# Designing a minibinder for the helical face of a response regulator

The target was a response regulator from Gammaproteobacteria, possibly a single domain of the full protein.

Target sequence: MTKTPKRLRTDQILIKLLHDHSKVPFSNTSIRDRYLLALSEAERPDPSQLRKHIYKELLRLESANVIERYAGTTGRGCKFIFRSEHDDVSLEGKPSPFEMESERSESSMDVETQRALKDELSNRKVELVASIGEAEEYQRLNNKYPALRSVVKTQYFESRERSTKLLGQLRAVESILISIGSPT

The site lay mainly along two helical stretches, where leucines, a valine and an isoleucine sat among charged side chains. The binder was a 63-residue miniprotein with three helices.

Starting binder sequence: MLSLPELVLQAMKVFLRHADPEDADFLRSFYRDFRNNPDYDNFGSAFARFYREYLRRRRRRRR

Every structure and outcome here reflects how a prediction model saw the interface, and none was measured in a laboratory. Each variant was made from the best design so far and compared with it.

## The amino terminus and the start of helix 1

S3E+L4P+R28E was predicted to bind far better than the starting design. In the binder's opening loop, Ser3 had only grazed target Arg160, whereas Glu3 formed a salt bridge with it. Leu4 in helix 1 had rested on target Ala135 and Glu136, while Pro4 lay against Arg160. In helix 2, Arg28 had hydrogen-bonded to the backbone of target Asp87, but Glu28 found no lasting partner.

The binder also shifted, bringing its Leu7 against target Ile132 and adding hydrogen bonds from its His18 to target Lys125 and from its Tyr40 backbone to target Gln139. Proline often suits a helix's first turn, but this variant could not separate the swaps. All three were carried forward.

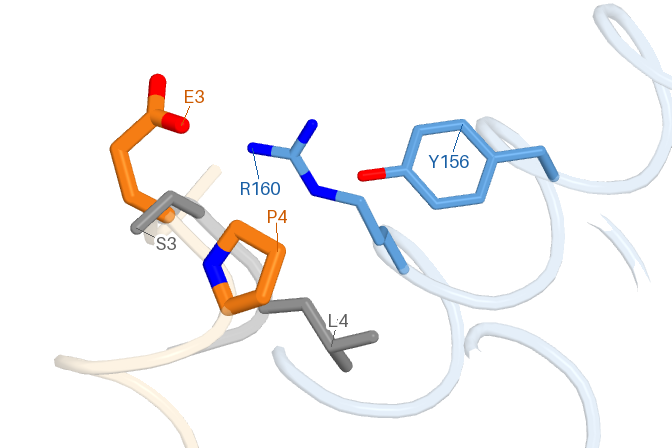
L4P and S3E near target Tyr156 and Arg160, with old side chains gray, new ones orange and target residues blue. In every panel, a dashed line is a polar contact in that particular model; the text follows the consensus of the predictions, so the two can differ.

L7Q made binding far less likely, by the model. Leu7 in binder helix 1 had nestled against target Ile132 and Ser163, and with glutamine the binder could not be placed reliably. A polar amide probably fitted poorly where a nonpolar side chain had been shielded from water.

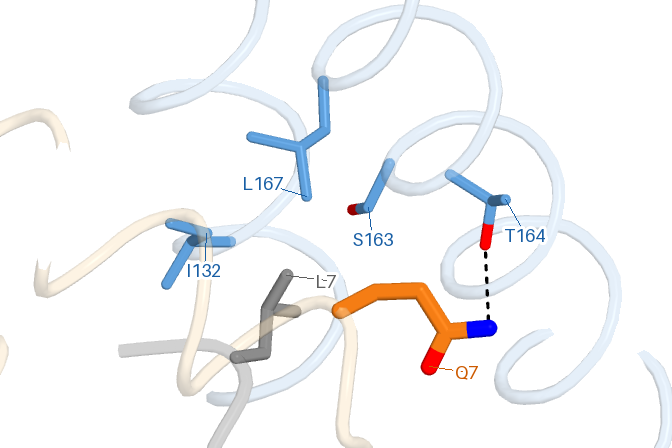
L7Q beside target Ile132, Ser163, Thr164 and Leu167.

## The contact faces of helices 1 and 3

With Y54K, predicted binding was far worse. Tyr54 in binder helix 3 had hydrogen-bonded to target Lys125, and the variant gave no dependable complex. Repulsion between the two lysines was a plausible cause, as was the loss of the aromatic ring.

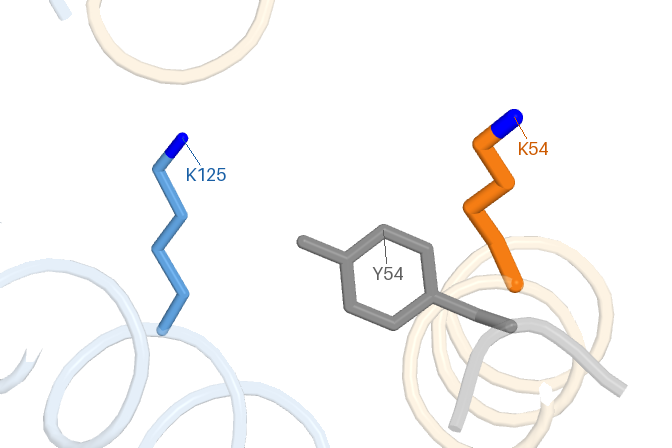
Y54K next to target Lys125.

R17W+Y40L+S45R was also predicted to bind far worse. In binder helix 1, Arg17 had formed a salt bridge with target Glu174. Trp17 hydrogen-bonded to that glutamate and reached target Lys56, Leu59 and Ile178 as the binder moved. Leu40, in a binder loop, kept the backbone bond to target Gln139. Arg45 in helix 3 kept the backbone bond to target Glu136 but lost serine's side-chain bond. Tryptophan's wider contact evidently did not offset the combined changes.

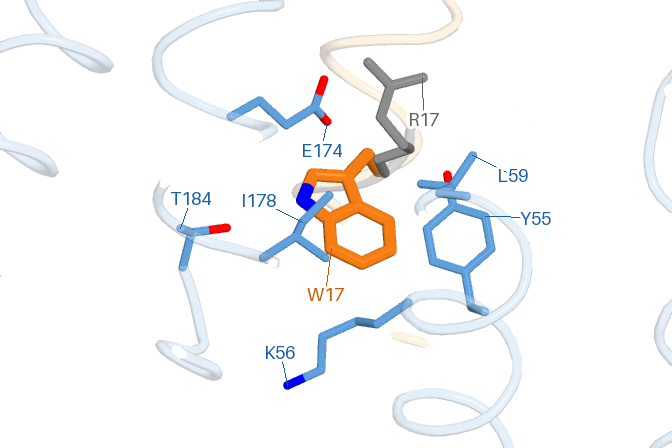
R17W among target Lys56, Leu59, Glu174 and Ile178.

V14I was more likely to bind, by the model, and was carried forward. Val14 in binder helix 1 had only brushed target Leu167, Leu170, Arg171 and Glu174, whereas Ile14 settled against Leu170. Its extra carbon probably closed a small hydrophobic gap.

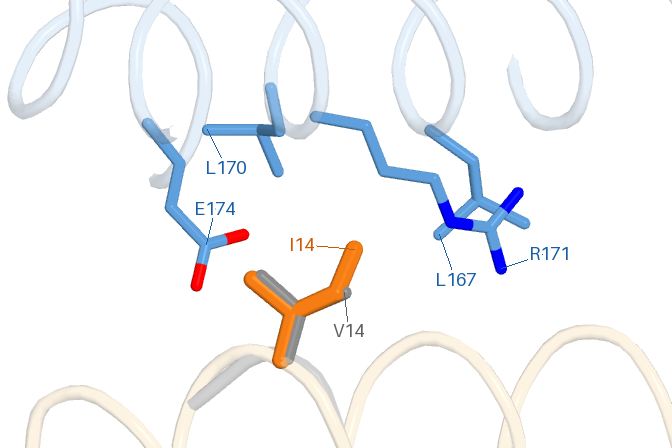
V14I facing target Leu167, Leu170, Arg171 and Glu174.

The prediction for F30S+G44A+Y51A was far worse binding. In binder helix 3, Ala44 lost glycine's backbone hydrogen bond to target Glu136, and Ala51 hardly reached target Val129, where tyrosine had rested. The binder shifted and lost its hydrogen bonds from His18 to target Lys125 and from Tyr40 to target Gln139. Neither Phe30 nor Ser30 in helix 2 consistently met the target, although removing that ring may have loosened the binder's own fold.

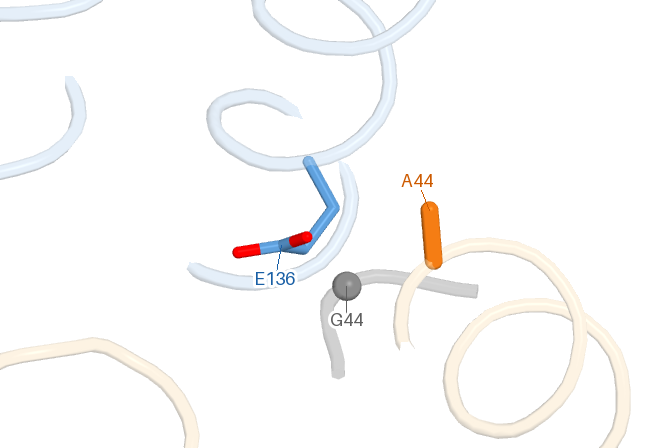
G44A beside target Glu136.

A11L+F15I+E22T came out far less likely to bind, by the model. In binder helix 1, Leu11 pressed on target Leu128, which alanine had only skimmed, while Ile15 lost phenylalanine's contact with target Lys125. Thr22 in helix 2 grazed target Val24, whereas glutamate had had no regular partner. The binder moved, and its His18 left target Leu121 and Lys125. That disturbance may have mattered, but it could not be traced to one swap.

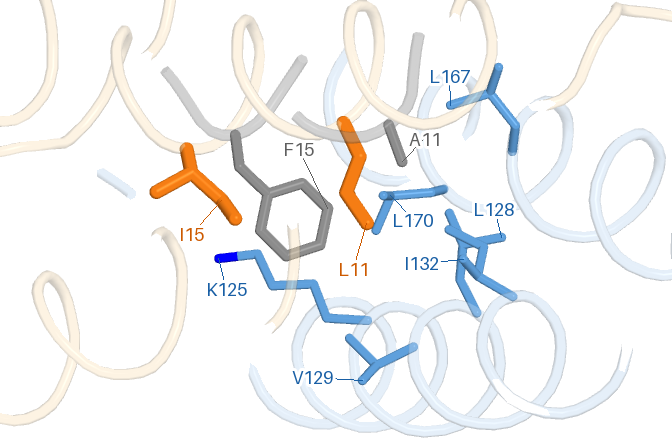
A11L and F15I with target Lys125, Leu128, Ile132 and Leu167.

R17K+F43I+R58S was predicted to bind far worse. Binder Arg17 had paired with target Glu174. In binder helix 3, Phe43 had covered target Ile132, Ala135 and Glu136, and Arg58 had bonded to the backbone of target Thr184 while lying near the positive Lys125. No convincing arrangement emerged, so the cost of each swap remained unknown.

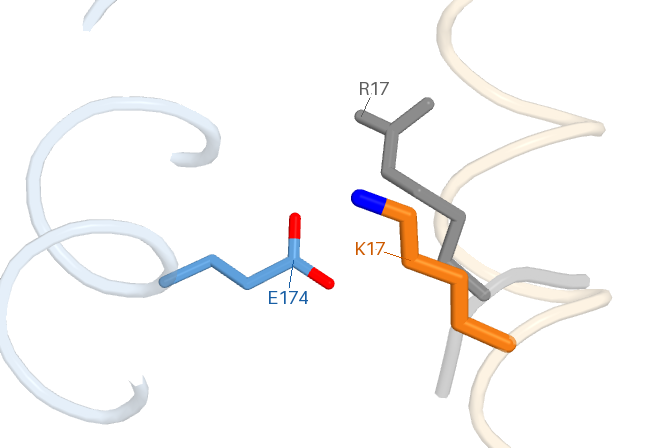
R17K near target Glu174.

Y51L alone made predicted binding far worse. Binder Tyr51 had lain against target Val129, and with leucine the model found no reliable placement. Hydrophobic character was apparently not enough here, and tyrosine's reach or flat ring may have mattered.

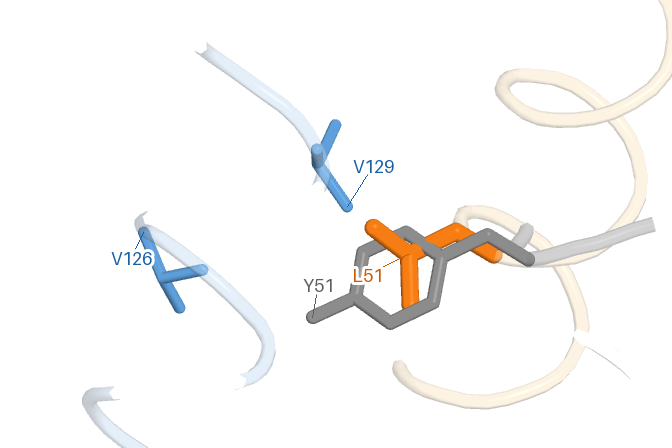
Y51L opposite target Val126 and Val129.

By the model, L7F+H18A+F43E was far less likely to bind. Binder Leu7 had fitted against target Ser163, Thr164 and Leu167, and His18 in the same helix had hydrogen-bonded to target Lys125 and Glu174. The swaps enlarged the first side chain, cut back the second, and put a negative charge where binder Phe43 had met target Ile132 and Glu136. Any of these could explain why the complex became uncertain.

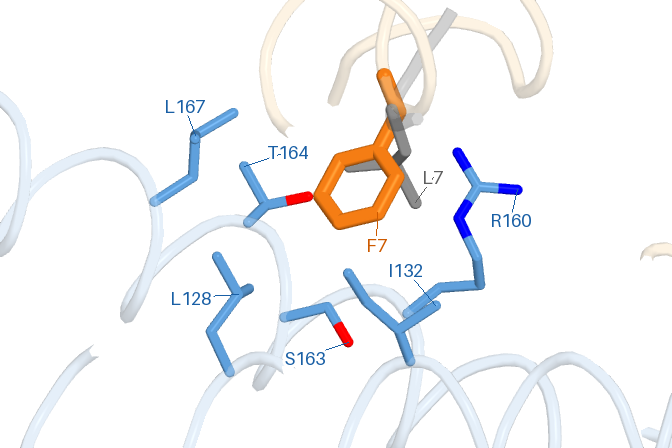
L7F among target Ile132, Ser163, Thr164 and Leu167.

## The loops and the charged partners

M1W+A11Y+D41R was predicted to bind far worse. In the binder's loops, Met1 had lain across target Phe157, Arg160 and Glu161, and Asp41 had lightly touched target Glu136, Gln139 and Asn143. Binder Ala11 had just reached target Leu128, Ile132 and Leu167. The two bulky rings or the charge reversal might have disrupted the fit, but there was no trustworthy structure to show which.

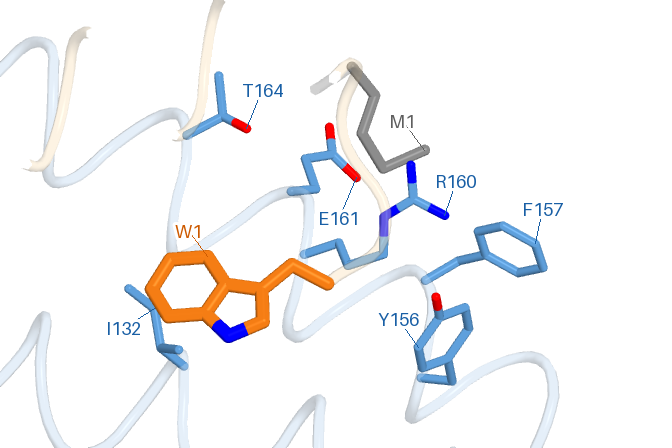
M1W near target Phe157, Arg160 and Glu161.

On its own, R17N left the design far less likely to bind, by the model. Binder Arg17 had held its salt bridge to target Glu174 despite the nearby positive charge of target Arg171. The shorter, neutral asparagine scarcely reached Glu174. Binder His18 also lost contact with target Leu121, and binder Tyr54 lost its bond to target Lys125. Arginine's length and charge both seemed useful.

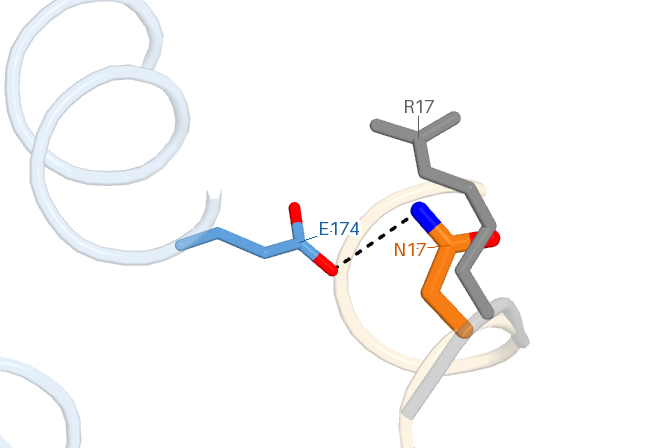
R17N beside target Glu174.

E3S was predicted to bind about as well as the best design so far. Restoring serine in the binder's loop reduced the salt bridge with target Arg160 to a glancing contact. That bridge apparently added little, suggesting that the earlier gain owed more to L4P, R28E or both. Glu3 stayed in the design.

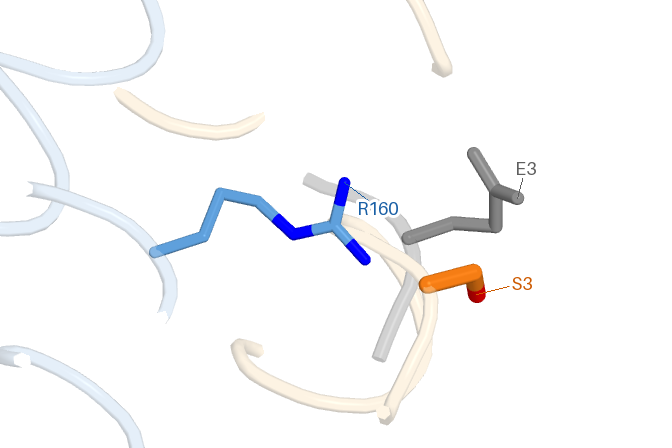
E3S next to target Arg160.

For E3G+L7K+D41N, the model predicted far worse binding. The binder had no dependable placement once Glu3's salt bridge, Leu7's nonpolar side chain and the lightly engaged Asp41 were removed. Lysine facing target Leu167 was a reasonable suspect, given L7Q, although this variant did not isolate it.

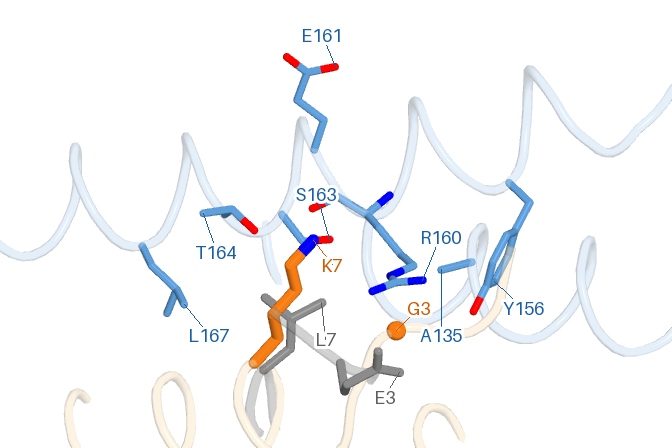
L7K and E3G with target Arg160, Ser163, Thr164 and Leu167.

## Around target Glu136 and Lys125

G44S was predicted to bind far worse. Binder Gly44 had offered a backbone hydrogen bond to target Glu136. Serine touched that glutamate and bonded through its side chain, but the binder shifted, and its Phe43 stopped packing against target Ile132 and Glu136. Together with the variant containing G44A, this suggested that even a small side chain obstructed the close approach of helix 3.

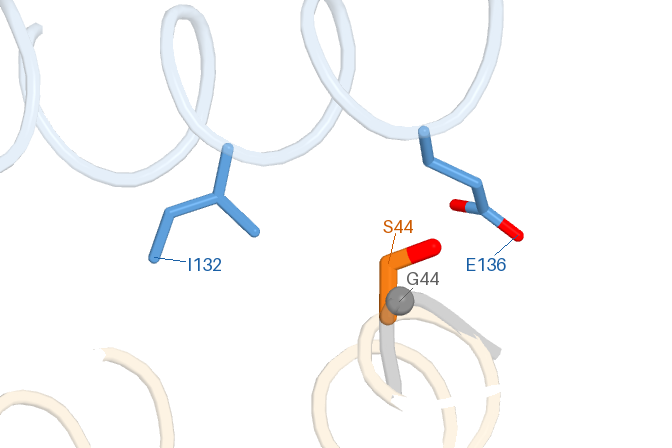
G44S beside target Ile132 and Glu136.

L2E+S45H+Y51V made binding far less likely, by the model, and left the arrangement unresolved. Leu2 in the binder's opening loop had bonded through its backbone to target Arg160, Ser45 had bonded to target Glu136, and Tyr51 had covered target Val129. Losing the tyrosine may have been enough, as with Y51L, though the other swaps could have contributed.

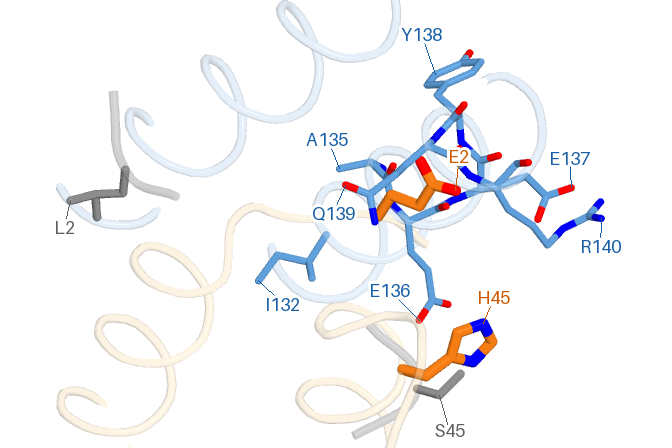
L2E and S45H, with target residues including Ala135, Glu136 and Gln139.

F15I left predicted binding essentially unchanged and was not kept. Binder Ile15 leaned on target Lys125 as phenylalanine had. Binder Tyr51 also gained contact with that lysine, while binder Met1 lost contact with target Glu161. The large drop with A11L+F15I+E22T therefore probably came from the other swaps or from the combination.

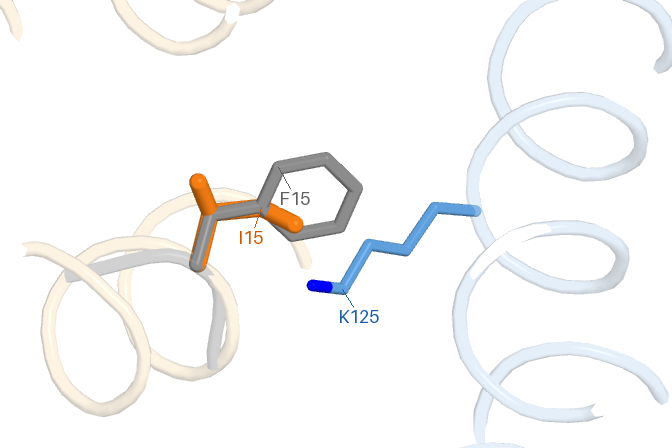
F15I next to target Lys125.

## The whole interface

The best design overall carried S3E+L4P+V14I+R28E. It was predicted to bind far better than the start, with a confidently modelled interface.

Final binder sequence: MLEPPELVLQAMKIFLRHADPEDADFLESFYRDFRNNPDYDNFGSAFARFYREYLRRRRRRRR

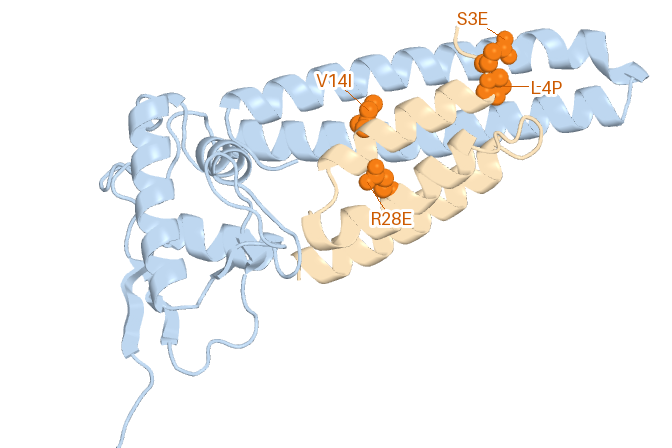
The final complex, with the target pale blue, the binder pale orange and side chains that differ from the start as orange spheres.

The predictions favored a binder that engaged this target through helices 1 and 3. On helix 1, they favored aliphatic side chains of fitting size: Leu7 against target Ser163, Thr164 and Leu167, and Ile14 against target Leu170. A long, positive Arg17 suited target Glu174. Binder His18 linked target Lys125 and Glu174, though it was never swapped alone.

On binder helix 3, the predictions favored glycine at 44, close to target Glu136, and tyrosines at 51 and 54, facing target Val129 and Lys125. Binder Phe43 and Phe47 covered target Ile132, and binder Ser45 bonded to Glu136, but their individual worth was not tested. The binder's position 3 tolerated serine, and position 15 tolerated isoleucine.

The predictions argued against a polar residue at binder position 7, a short neutral one at 17, an added side chain at 44, a smaller aliphatic one at 51, or lysine at 54. New contacts at a swapped residue were a poor guide by themselves, because several came with a shifted binder, lost contacts elsewhere and far worse predicted binding.